Target, a cupin from Micrococcales: MSTITHTLQVKSHDKPDERRAPEKTLLELNHLGEYSIGRMTMQPGWTWADDIKPVVNTDSCQLLHVGYCVSGALETMLDDGTTATISSGDSYVIPPGHNARVLGDEPYVAIEVHSAADYGVPSSS

Starting design, a 67-residue minibinder: GQQQAASSSSAEEIERLRRQIDMLEMMLDMLEEQRARGLSSEATQEQIAAIRERLEELRAELAEALQ

Predicted complex (target, then binder):
């Protein structure tokens, strides 16, 4: 028998369960049962090509991102050449195989769901 | 008067290595979580492997720099 149980949880992202702050980036992550929700802040001047690629030595990011932009703007570029700009008020999915850069002089702030897929994944039966 | 350049340069290298390790660990945690939930591809698995290899290299460099 497979049962998912949820309890009432309220957590502030000002006092998150986890805080990661690599260069130009701040992740404030809360674990909410089967979900993880992060507030991601990336500083002006951040680009995947300049800040991630030289360290990871792969051509593009393979993370799936599902989220909502609180403020600032991010340009995304898929491996196939498709581009889009995410700005304040937008919801988005960025599939694996992408590059990105923060636009403008303001930090890019977004809320991302890191673990929602299990909740929506159909069982084989 | 400046502090000794070698000491300052060594501290800068250590801090750079720590920041790179922090970034790769964050990426790895997110990729592993997505893989565990079935949101993965061969490209995702290849990036996980690449990050693990880079982490091993950077951790060895950090250990050497701390000697």
């Amino acid at each position: 028998m497979s049962t998912i149980t949820h309890t009432l949880q309220v957590k502030s992202h000002d006092k998150p369960d986890e805080r990661r702050a690599p260069e130009k980036t701040l992740l404030e992550l809360n674990h909410l049962g089967e979900y993880s929700i992060g507030r991601m802040t990336m500083q002006p001047g951040w680009t995947w090509a300049d800040d991630i690629k030289p360290v990871v030595n792969t051509d593009s990011c393979q993370l799936l991102h599902v989220g909502y932009c609180v403020s600032g703007a991010l340009e995304t570029m898929l491996d196939d050449g498709t581009t889009a700009t995410i700005s304040s008020g937008d919801s988005y999915v960025i599939p694996p195989g992408h590059n990105a850069r923060v636009l403008g002089d303001e930090p890019y702030v977004a809320i991302e769901v890191h673990s929602a897929a299990d909740y929506g994944v159909p069982s084989s039966s | 008067g400046q502090q000794q350049a070698a000491s300052s340069s060594s501290a800068e290298e250590i801090e750079r290595l720590r920041r790179q390790i922090d970034m790769l660990e964050m990426m790895l945690d997110m990729l592993e979580e997505q893989r565990a939930r079935g949101l993965s591809s061969e490209a995702t698995q290849e990036q996980i492997a690449a990050i693990r290899e880079r982490l091993e290299e950077l951790r060895a460099e950090l250990a050497e720099a701390l000697q």

The binder lays two helices across a mixed surface. Its first helix covers a hydrophobic stretch formed by target P22, I52, V55, V56 and L63, with charged contacts to target R20 and E23 alongside. Its second helix meets target V55 and V56 and the loop from T58 to Q62. All structures and binding effects here are computed, not measured. Each candidate carries mutations in the binder and is compared with the best design so far.

The first candidate, R37F+Q47Y, is predicted to destabilize the complex severely. In the starting binder, R37 hydrogen-bonds to the backbone of target S115, while Q47 bonds to target T58 and the backbone of S60 and Q62. Aromatic rings probably cannot reproduce these bonds, but the candidate yields no reliable binding geometry to inspect.

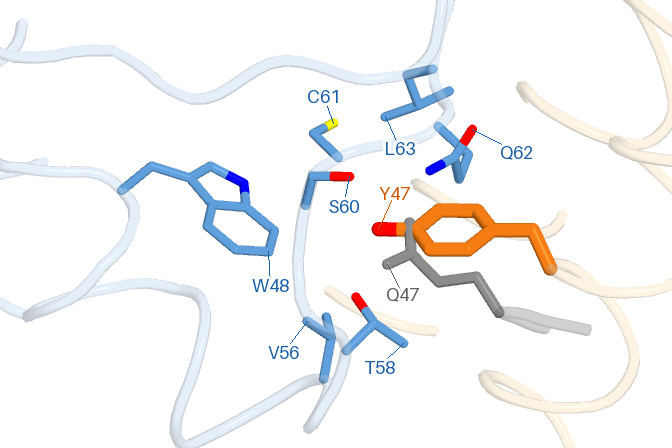
Q47Y beside target T58, S60 and Q62, with the old side chain gray, the new one orange and target residues blue. Each close-up shows one of several predicted models, with close polar atoms joined by dashes; a bond that most other predictions lack is treated as absent in the text.

D29E+L31G is predicted to destabilize the complex. Binder D29 forms a salt bridge with target R20, whereas the longer glutamate sits near the like charge of target E18. Glycine at 31 gives up leucine's packing against target Q62 and L63, and also tends to weaken helices. Either change could explain the loss.

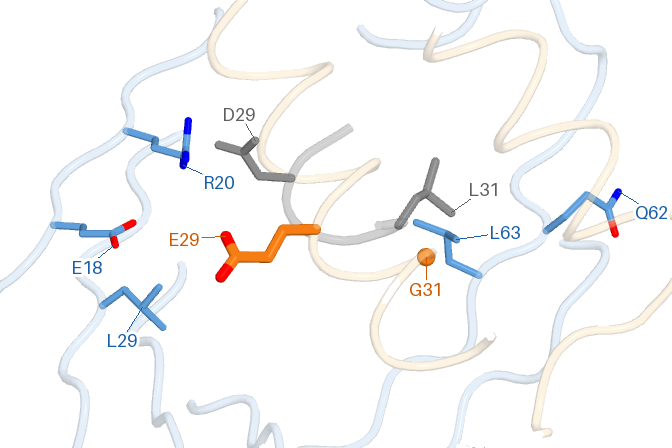
D29E and L31G with target E18, R20, Q62 and L63.

A large predicted destabilization follows from M30Y+Q47H. Binder M30 normally rests on target L63 and H114, and Q47 bonds to the target loop. The model cannot place this candidate with confidence, so the new contacts are unknown.

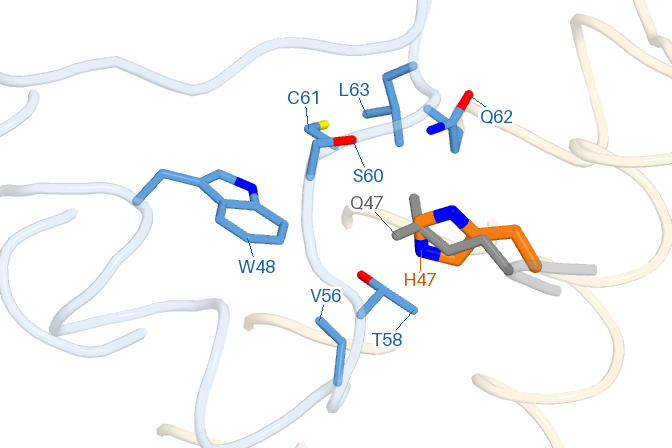
Q47H near target T58, S60 and Q62.

M23A+T44L destabilizes the modelled complex. Binder M23 spans target P22, I52 and V55, but alanine reaches only P22. Position 44 just grazes target Q62 as either residue, so lost hydrophobic packing at 23 is the likelier cause.

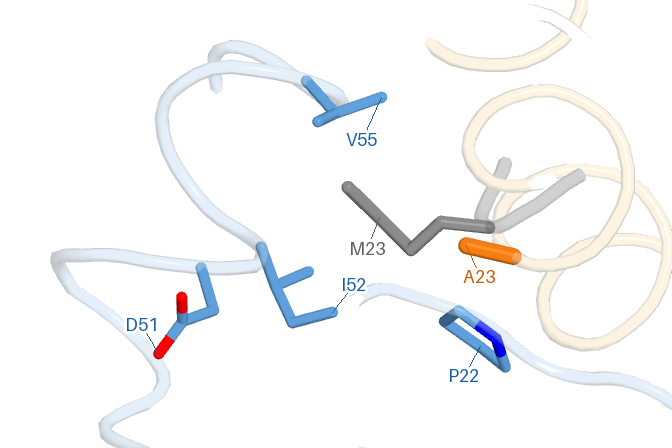
M23A among target P22, I52 and V55.

A5L+Q20Y leaves predicted stability essentially unchanged. Binder position 5 makes no lasting contact before or after, and tyrosine at 20 leans on target V55 as glutamine does, so the ring finds no new partner. The starting design remains the best so far.

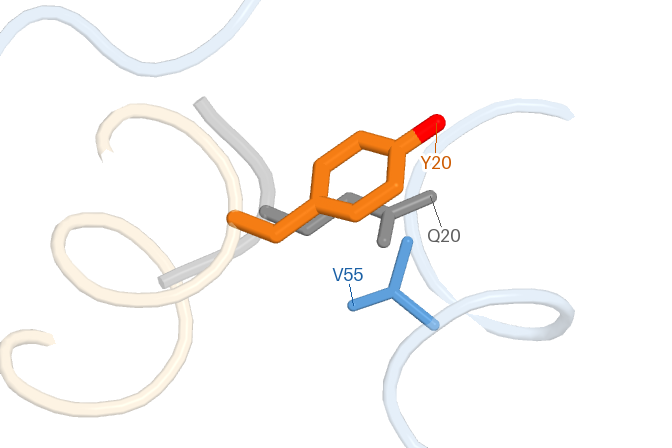
Q20Y beside target V55.

Q20N+L58F is predicted to stabilize the complex and becomes the best design so far. Binder N20 keeps the contact with target V55, and F58, on the second helix, packs against that same valine, which leucine hardly reaches. Nearby, binder R54 gains a hydrogen bond to the backbone of target P54 and a contact with N57. Fuller burial of the valine is a plausible explanation, although neither mutation is tested alone.

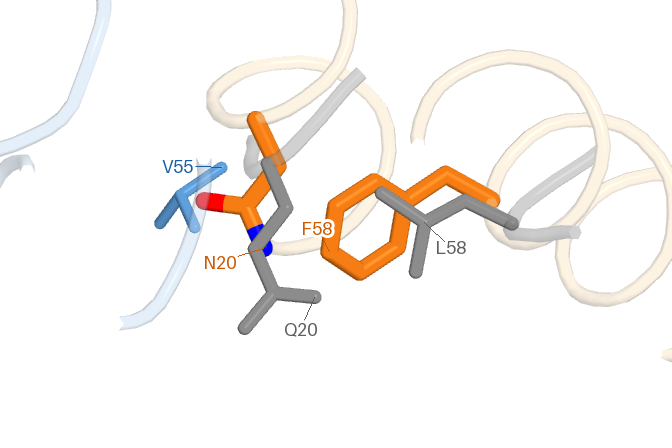
Q20N and L58F around target V55.

With Q47N+R54H, the complex is predicted to be far less stable, and no trustworthy pose emerges. The mutations replace both binder Q47, bonded to the target loop, and R54, bonded to the backbone of target P54 and V55. Asparagine retains the amide of glutamine but is a carbon shorter, perhaps too short for the loop.

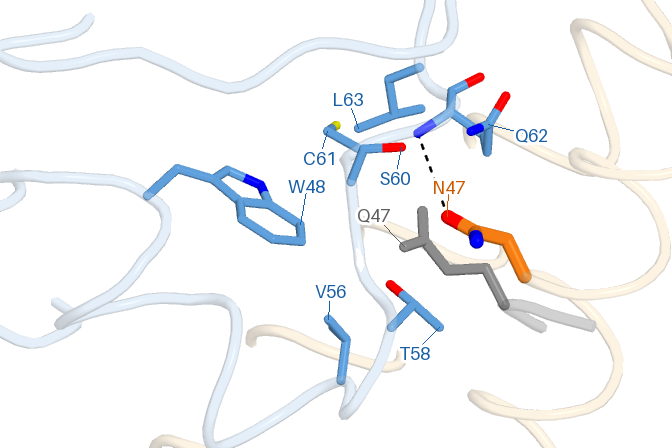
Q47N facing target T58, S60 and Q62.

M30F+R54P has no clear effect on predicted stability and is not kept. Binder F30 extends methionine's contact with target L63 to L27, L29 and H114. Proline at 54 loses arginine's backbone hydrogen bonds and only brushes target V55. A gain may be offsetting a loss, or both positions may simply be tolerant.

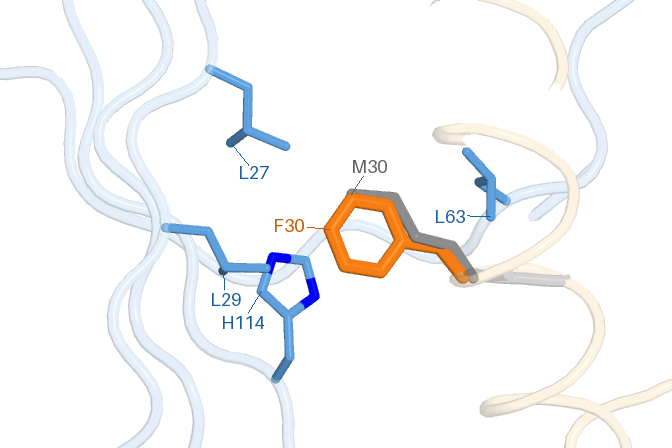
M30F with target L27, L29, L63 and H114.

L39F+Q47M is predicted to destabilize the complex. In the binder's connecting loop, F39 touches target L64 just as leucine does. Binder M47 lies against target V56, T58, C61 and Q62 but makes none of glutamine's hydrogen bonds, suggesting that packing cannot replace them.

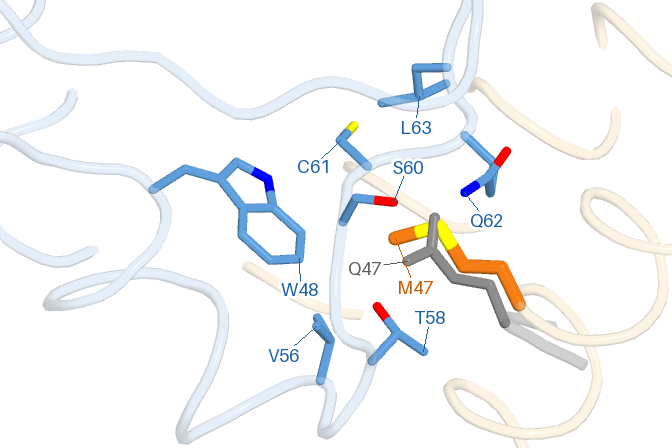
Q47M beside target V56, T58, C61 and Q62.

R19N+M23I stabilizes the predicted complex and is carried forward, together with Q20N+L58F. Binder N19 trades arginine's salt bridge with target E23 for a hydrogen bond to that residue's backbone, while still touching target P22. Binder I23 covers target P22, I52 and V55, as methionine does, with a less flexible side chain that may cost less to fix in place. The contacts do not reveal which mutation matters more.

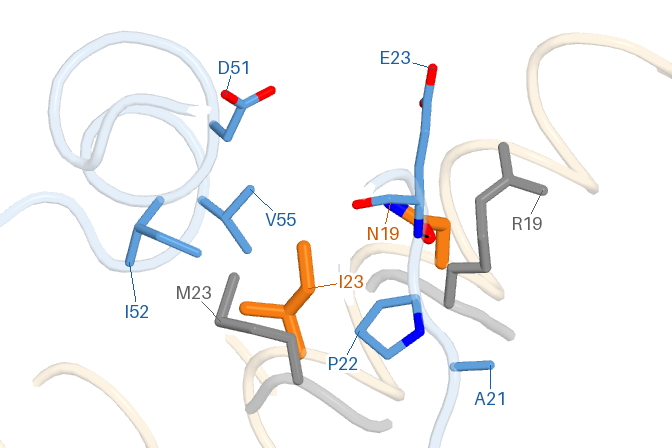
R19N and M23I with target P22, E23, I52 and V55.

Predicted stability holds about level with A43G+T44S. Glycine loses most of binder A43's contact with target Q62, and position 44 stays marginal. This end of the second helix seems to contribute little, and the candidate is set aside.

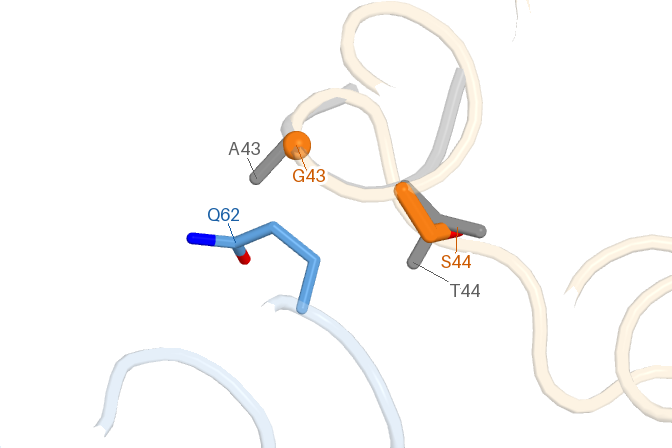
A43G and T44S near target Q62.

L24I+E33R is predicted to destabilize the complex. Binder L24 contacts target V55 and V56, but isoleucine keeps only V55. Binder E33 now hardly meets the target, whereas R33 forms a salt bridge with target E18. That bridge apparently fails to make up for the lost packing, or for the disappearance of binder R37's bond to target S115.

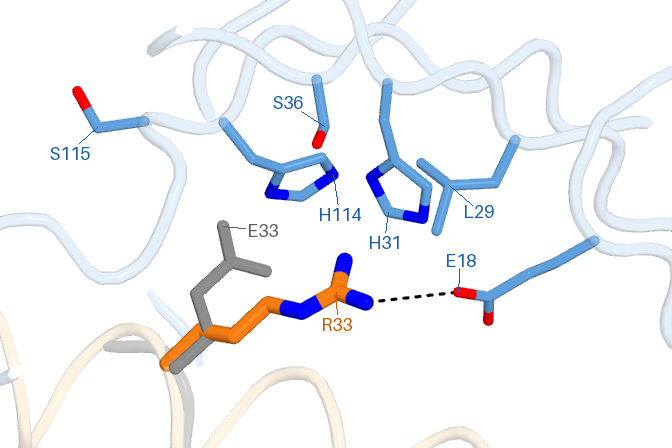
E33R with target E18, S36, H114 and S115.

M30W+Q47N sharply destabilizes the computed complex. Binder W30 keeps methionine's contacts with target L63 and H114, adds M40 and H65, and hydrogen-bonds to H114. Binder N47, however, merely touches target Q62 and loses the bonds to the loop. This supports the idea that the amide needs glutamine's reach.

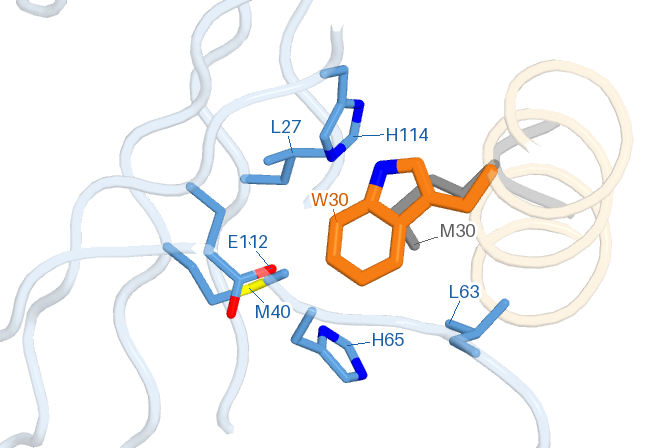
M30W among target M40, L63, H65 and H114.

M27L+R37D makes little predicted difference and is not adopted. Binder M27 packs against target I52 and V56, while leucine only skims I52 and L63. Binder D37 loses arginine's bonds to the backbone of target E34 and S115 but still touches A116 and Y119. The contacts do not explain why these losses are tolerated, though the result suggests that R37 is dispensable.

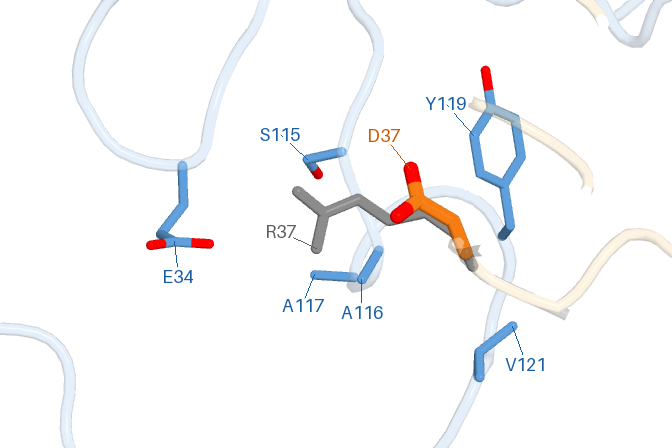
R37D near target E34, S115, A116 and Y119.

For D22E+Q47V, the prediction is strong destabilization. Binder E22 exchanges aspartate's salt bridge with target R20 for packing there and a bond to the backbone of target A21. Binder V47 touches target T58 and Q62, but its side chain cannot form hydrogen bonds. Both lost polar interactions may contribute.

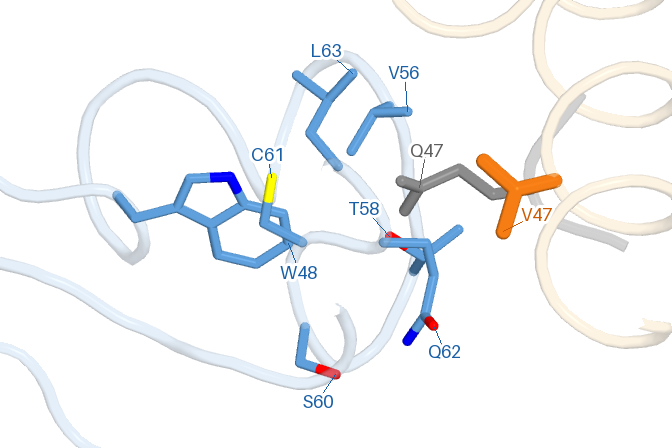
Q47V beside target T58 and Q62.

M30W+L31H is predicted to be roughly neutral, so the best design so far stands. Binder W30 again reaches target M40 and H65 and bonds to H114, while H31 preserves leucine's contacts with target Q62 and L63. Since tryptophan is tolerated here with Q47 intact, Q47N is the likelier source of the loss in M30W+Q47N.

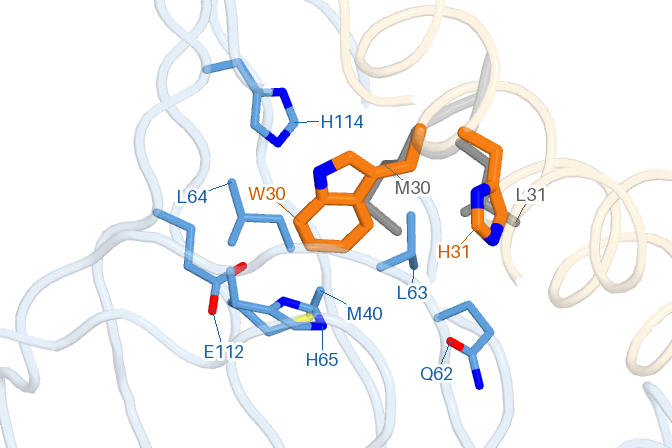
M30W and L31H with target M40, Q62, L63, H65 and H114.

A43R+Q47M is predicted to destabilize the complex. Binder R43 keeps alanine's contact with target Q62 and adds a hydrogen bond to S60 and a salt bridge with D79. Binder M47 once more packs along the target loop without bonding to it, a loss that the new polar contacts seem unable to repay.

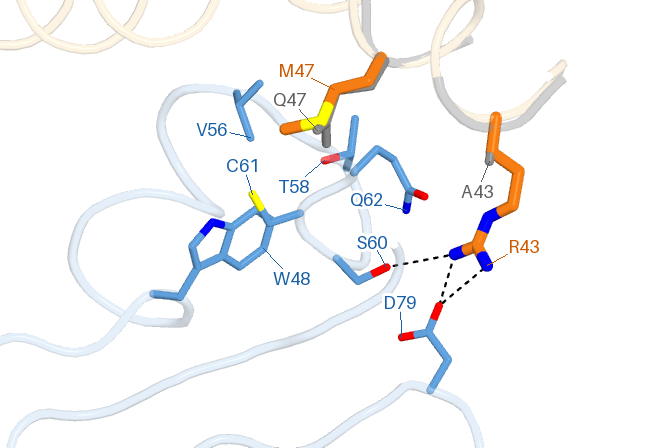
A43R and Q47M with target T58, S60, Q62 and D79.

The best design overall carries R19N+Q20N+M23I+L58F. It is predicted to form a more stable complex than the starting design, with a confidently modelled interface.

Final design: GQQQAASSSSAEEIERLRNNIDILEMMLDMLEEQRARGLSSEATQEQIAAIRERLEEFRAELAEALQ

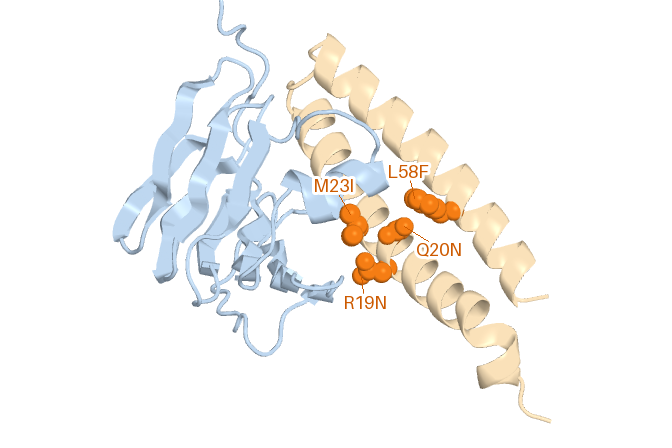
The final complex, with the target pale blue, the binder pale orange and the side chains that differ from the start as orange spheres.

Against this target, the predictions most consistently favor glutamine at binder position 47, where its length and amide suit target T58 and the backbone of S60 and Q62. Every candidate that replaces it, whether with an aromatic, aliphatic or shorter polar residue, is predicted to be less stable, although each also carries a second mutation.

They also favor hydrophobic cover for target P22, I52, V55 and V56, supplied by binder I23 and L24 with support from M27 and I51. Asparagines at 19 and 20 and phenylalanine at 58 belong to the stabilizing pairs, though F58's contact with target V55 is not evident in the final model. Aspartates at binder 22 and 29 are best retained to pair with target R20, and position 31 appears to need a side chain large enough to meet target Q62 and L63.

Binder position 30 can accept phenylalanine or tryptophan without a clear predicted gain, and 37, 43, 44 and 54 show some tolerance. The predictions argue against shrinking the hydrophobic side chain at 23, bringing an acid closer to target E18, or giving up Q47's hydrogen bonds for extra packing or a peripheral salt bridge.